# Reshaping a nanobody interface against Vibrio FliS

The starting design is a nanobody that sits against a largely helical surface of its target, the flagellar secretion chaperone FliS from Vibrio.

Target sequence: MNSKFSKYRRNQLSELQGQSKFQLVARLYTEMIRRLERCEYLYSNKLSFTSNDFFKGKSESLGKVIQISQYLIETSDSSADEEISMLFIKMYSYIYQNAKLANNSLDADALRRAKAMAIKLPEVWETIPQDKRF

Starting nanobody: QVQLQESGGGLVQPGGSLRLSCTASESNLILIRMGWYRQISGKERELVARIGGLSGTTDYSDSVKGRFTITRDNTKNTVYLQMNSLKRGDTAVYYCNALLFYEGEVYNIWGQGTQVTVSS

Residues are numbered sequentially along each chain, without an antibody numbering scheme. Every structure and every verdict on binding here comes from computation, not measurement.

In CDR1, Ile30 rests against the target's Ser93 and Tyr96, Ile32 meets its Ile73, and Arg33 forms a salt bridge with its loop residue Asp77. In CDR2, Leu54 covers the target's Gln70, Ile73 and Tyr96, while Ser55 hydrogen-bonds to its Glu74. In CDR3, Phe101 lies across the target's Lys90, Ser93 and Tyr94, Glu105 pairs with that lysine, and Val106 nestles against the target's Met86, Ile89 and Lys90.

Each trial modifies the best design so far, called the baseline, and is compared with it.

## CDR3 beside the target's Lys90

The first trial, G104N, puts a small polar side chain on a binder glycine that only grazes the target's Lys90. Predicted binding is sharply reduced, and the starting design remains the baseline. The variant cannot be placed on the target with confidence, and so faint an original contact does not explain why.

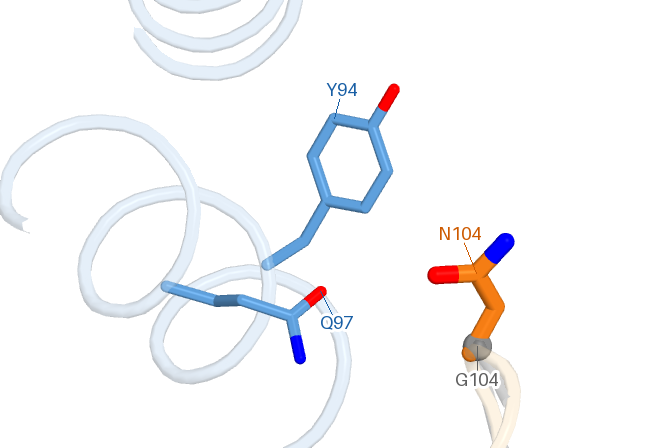
G104N near the target's Tyr94 and Gln97, with the old side chain gray, the new one orange and target residues blue, as in all close-ups. Only one of the repeated predictions is pictured each time, with dashes for its possible hydrogen bonds; the text counts only contacts that most of the models share.

G104R tries a long, positively charged side chain at the same lightly touching position. Predicted binding is essentially unchanged, so glycine stays. Arg104 just brushes the target's Lys90 and Tyr94. Since arginine is tolerated, neither added bulk nor the loss of glycine's flexibility seems enough to account for the asparagine result.

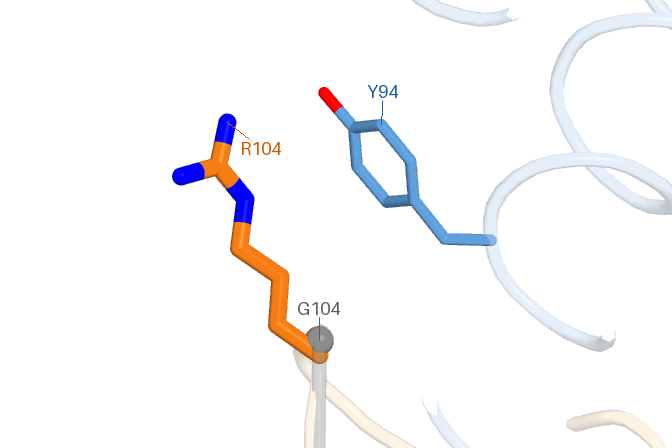
G104R beside the target's Tyr94.

Next, F101N replaces the binder's ring over the target's Lys90, Ser93 and Tyr94 with a short amide. The variant comes out far behind in the prediction, with no dependable pose, and is dropped. A broad ring can lie along a lysine's hydrocarbon stem and against a tyrosine, and asparagine probably offers too little nonpolar surface to do the same.

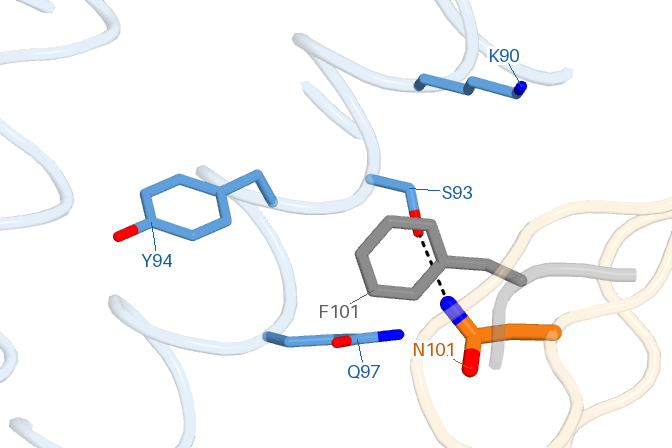
F101N with the target's Lys90, Ser93, Tyr94 and Gln97.

## Around Tyr96 and Glu82 of the target

I30L/L54F alters the binder residues that share the target's Tyr96: Ile30, which also touches Ser93, and Leu54, which also touches Gln70 and Ile73. The pair is predicted to boost binding and becomes the baseline.

Both positions keep their partners, with Leu30 now also reaching the target's Gln97 and Phe54 its Glu74. Farther away, the binder's Asn108 gains a hydrogen bond to the target's Glu82. Fuller coverage of the surface around Tyr96 is a plausible cause, though neither swap can be credited alone.

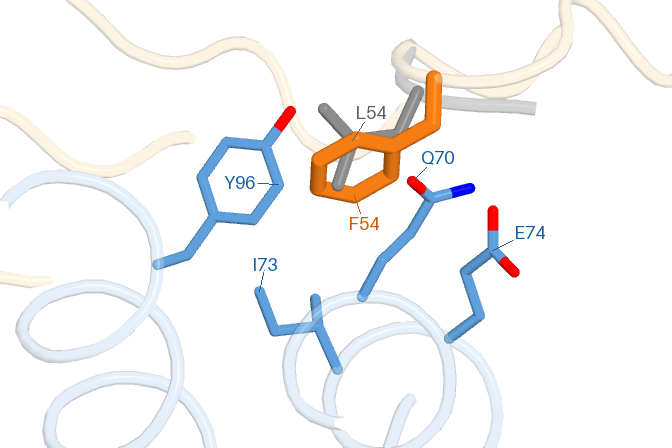
L54F among the target's Gln70, Ile73, Glu74 and Tyr96.

N108H changes the CDR3 asparagine that makes this new bond and also leans on the target's Met86. The swap is expected to hurt binding, so Asn108 is retained. His108 loses the bond to Glu82 and only skims Met86. The pose shifts, bringing hydrogen bonds from the binder's Arg33 to the backbone of the target's Ile73, and from the backbones of Gly53 and Phe54 to the target's Glu74. These apparently fail to make up for what is lost.

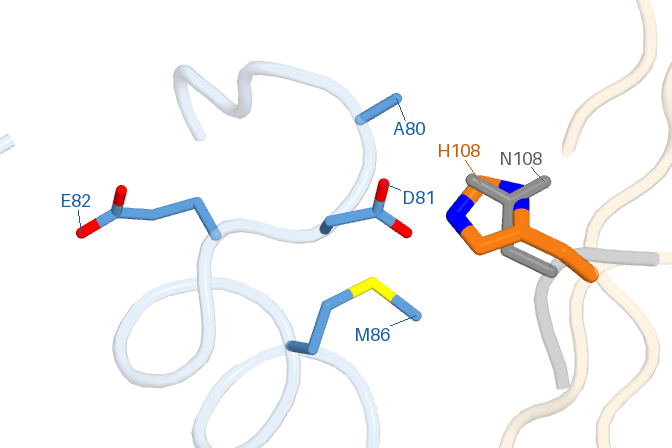
N108H near the target's Ala80, Asp81, Glu82 and Met86.

## The surface around the target's Ile73

F54I/L99T exchanges the binder's ring over the target's Gln70, Ile73, Glu74 and Tyr96 for a branched aliphatic side chain. It also puts a smaller, polar residue at Leu99, which lightly touches the target's Asp77 and Ile89. Predicted binding falls steeply, no reliable complex emerges, and both swaps are discarded. Isoleucine may cover the patch poorly, or threonine may weaken the support beneath CDR3.

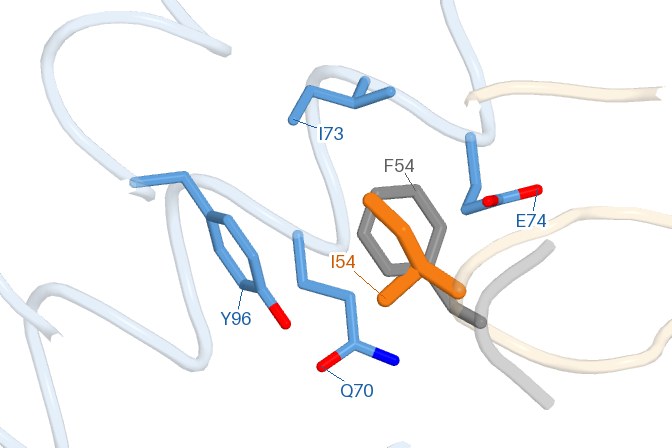
F54I with the target's Gln70, Ile73, Glu74 and Tyr96.

In I32F/R33N, the binder's isoleucine against the target's Ile73 becomes a ring, and its arginine paired with the target's Asp77 becomes neutral. This design lands far behind the baseline in the prediction and is set aside, its placement uncertain. Asparagine cannot form the salt bridge, and phenylalanine may crowd its neighbours. Either could be responsible.

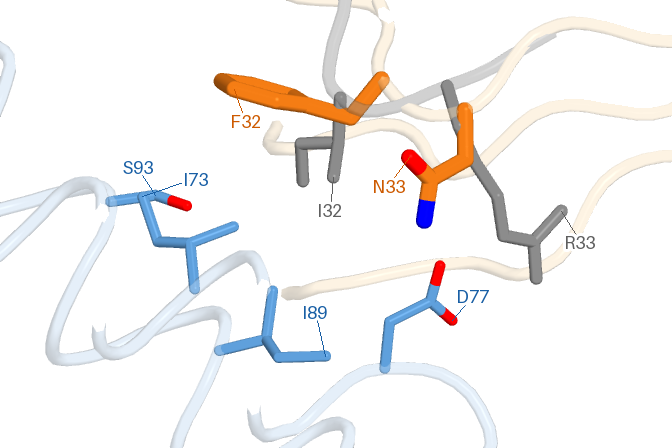
I32F/R33N overlaid on the baseline's pose, with the target's Ile73, Asp77, Ile89 and Ser93.

L30S/R50S shortens two binder side chains: Leu30, which contacts the target's Ser93, Tyr96 and Gln97, and Arg50, which has no lasting target contact. The pair is predicted to diminish binding greatly and is not kept. No convincing pose is found. Serine would give up the nonpolar contact with Tyr96, although Arg50 might also matter by supporting the nanobody's own structure.

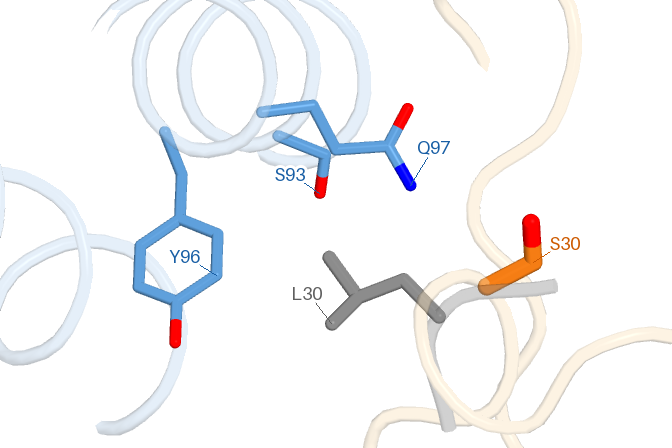
L30S overlaid on the baseline's pose, with the target's Ser93, Tyr96 and Gln97.

## The target's acidic pair, Glu74 and Asp77

R33V/S55I introduces hydrophobic residues at the binder's Arg33, the salt-bridge partner of the target's Asp77, and at Ser55, which in this baseline only brushes the target's Glu74. Predicted binding is much reduced, with no trustworthy arrangement of the two proteins, so the baseline holds. Nonpolar groups make poor neighbours for carboxylates. Both designs lacking a positive charge at position 33 fare badly, which suggests that it matters, though each carries a second swap.

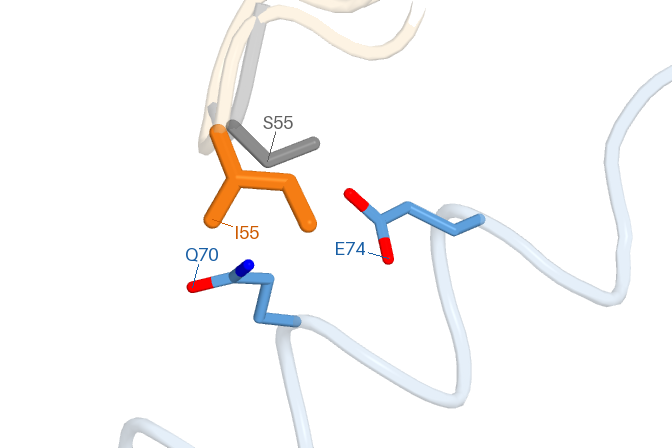
S55I overlaid on the baseline's pose, near the target's Gln70 and Glu74.

G52R adds a long cationic side chain at a CDR2 glycine with no regular target contact. It comes out ahead in the prediction and joins the baseline.

Arg52 forms a salt bridge with the target's Asp77, lies against its Glu74 and hydrogen-bonds to that glutamate's backbone. The binder's Phe54 backbone and Ser55 also gain hydrogen bonds to Glu74. The benefit belongs to this single swap, probably because arginine complements the acidic patch and helps seat the rest of the loop.

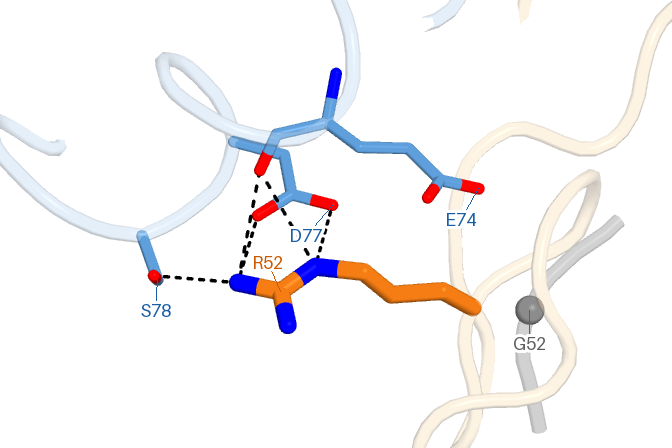
G52R with the target's Glu74, Asp77 and Ser78.

R33K/G53K places lysines at the binder's Arg33, which by now touches the target's Asp77 without a salt bridge, and at Gly53, which skims the target's Glu74. Predicted binding is improved, and both lysines are carried forward.

Lys33 restores the salt bridge to Asp77, and Lys53 hydrogen-bonds to Glu74 through its backbone. The added positive charge may suit this acidic region, but the Lys53 bond does not itself require a lysine, and the trial cannot separate the two swaps.

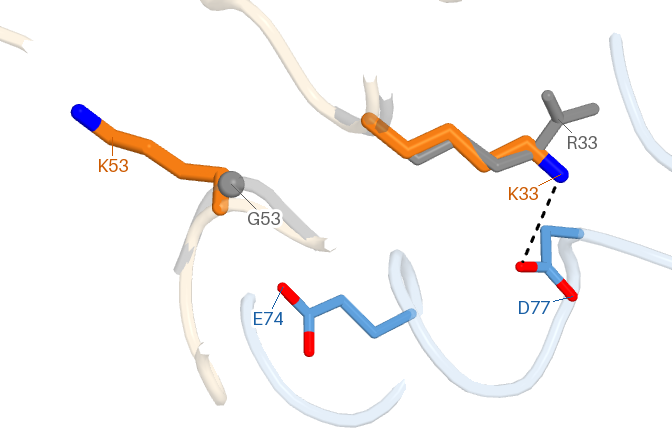
R33K/G53K beside the target's Glu74 and Asp77.

L30I/R52N returns the binder's Leu30, now resting on the target's Tyr96, to isoleucine. It also substitutes an amide for Arg52, which contacts the target's Glu74 and pairs with its Asp77. The combination is expected to hurt binding badly, yields no credible pose and is abandoned. Asparagine lacks arginine's reach and charge, making it a reasonable suspect. Yet the starting design has a pose with Ile30 and no side chain at position 52, so lost contacts may not be the whole explanation.

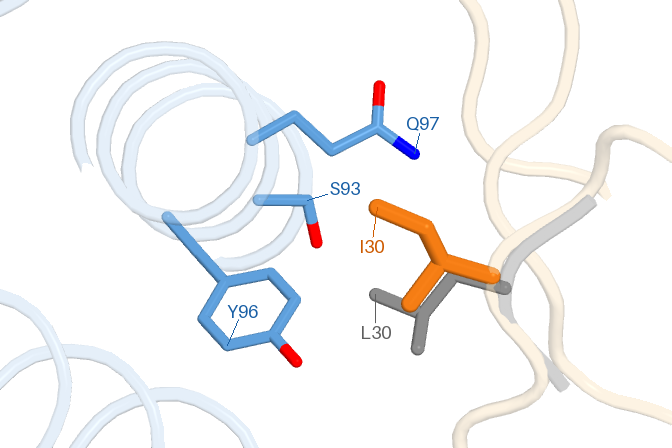
L30I overlaid on the baseline's pose, with the target's Ser93, Tyr96 and Gln97.

## Across the helical face and its acidic edge

F101Y/N108H adds a hydroxyl to the binder's ring over the target's Lys90, Ser93, Tyr94 and Gln97. It also revisits Asn108, now only in glancing contact with the target's Glu82 and Met86. The prediction puts the variant about level with the baseline, which stays in place.

Tyr101 keeps the ring's contacts except with Tyr94, suggesting that either aromatic residue can serve. His108 touches the same residues just as lightly. Unlike in the earlier histidine trial, there is no hydrogen bond to lose, which may explain the different outcome.

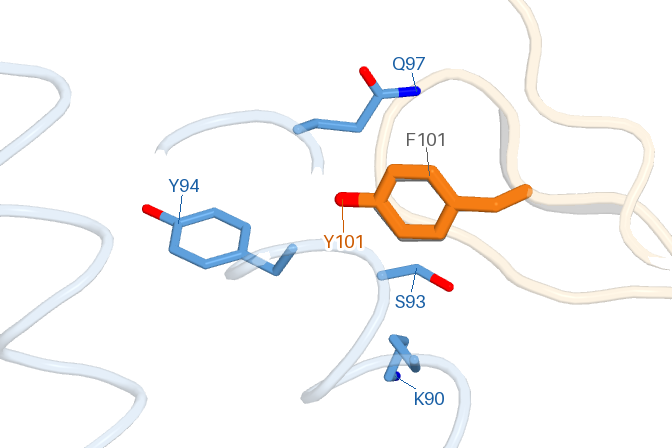
F101Y with the target's Lys90, Ser93, Tyr94 and Gln97.

R52K/L99I makes conservative changes to the binder's Arg52, which engages the target's Glu74 and Asp77, and to Leu99, which grazes the target's Ile89. Predicted binding hardly moves, and neither swap is adopted.

Lys52 lies against Glu74 and hydrogen-bonds to its backbone but lacks the Asp77 salt bridge. Ile99 meets the target's Met86, while the binder's Val106 loses contact with Ile89. Gains and losses may cancel, or a long, positive side chain at position 52 may matter more than that particular bridge.

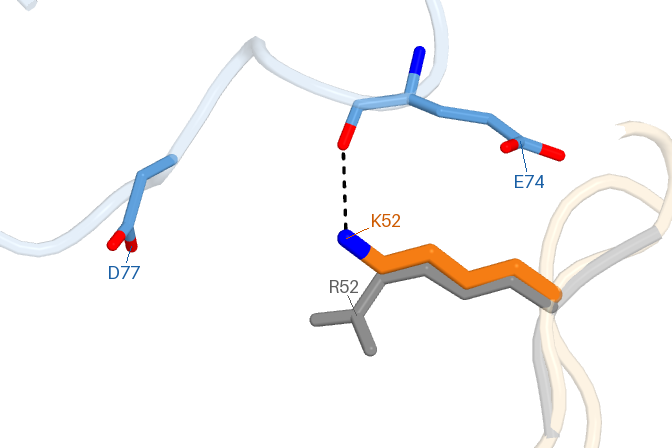
R52K next to the target's Glu74 and Asp77.

I32L/F54M changes both binder residues that press against the target's Ile73. Phe54 also covers the target's Gln70, Glu74 and Tyr96, with a backbone hydrogen bond to Glu74. The variant comes out far behind in the prediction and is rejected.

Leu32 makes only weak contact with the target's Ile73, Ile89 and Ser93. Met54 keeps Gln70, Ile73 and Tyr96 but loses Glu74, and the backbone bond from the binder's Lys53 to Glu74 disappears too. Both replacements are hydrophobic, so shape is the likely issue, though the blame cannot be assigned to either alone.

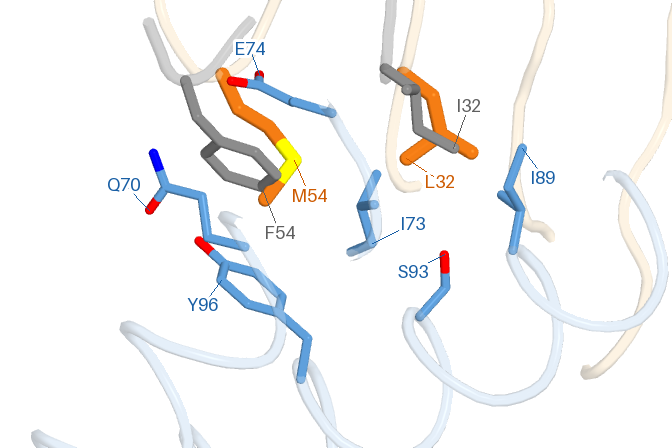
I32L/F54M with the target's Gln70, Ile73, Glu74, Ile89, Ser93 and Tyr96.

## The complex as a whole

The best design carries I30L/R33K/G52R/G53K/L54F. It comes out far ahead of the starting nanobody in predicted binding, and its interface is modelled with confidence.

Final nanobody: QVQLQESGGGLVQPGGSLRLSCTASESNLLLIKMGWYRQISGKERELVARIRKFSGTTDYSDSVKGRFTITRDNTKNTVYLQMNSLKRGDTAVYYCNALLFYEGEVYNIWGQGTQVTVSS

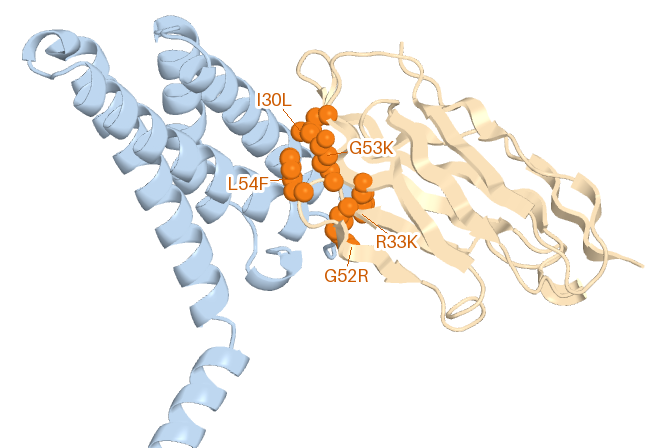
The final complex, with the target pale blue, the binder pale orange and side chains that differ from the start as orange spheres.

The predictions favor long, positive side chains facing the target's Glu74 and Asp77, supplied here by the binder's Lys33 and Arg52. The backbone of binder positions 53 to 55 and the Ser55 side chain add hydrogen bonds to Glu74. Beside this acidic patch, the target's Ile73 and Tyr96 suit closely fitting nonpolar residues, namely Leu30, Ile32 and Phe54, although these preferences come from paired swaps.

Over the target's Lys90 and Ser93, the predictions favor an aromatic ring at binder position 101. Glu105 pairs with that lysine and Val106 covers the target's Met86 and Ile89 in the final model, but neither binder position is tested.

The modelled outcomes argue against asparagine at binder positions 101 and 104, and against histidine at 108 when it displaces a hydrogen bond. More tentatively, they discourage short, neutral residues at 33 and 52, a small polar one at 30, and other hydrophobic shapes in place of Ile32 and Phe54.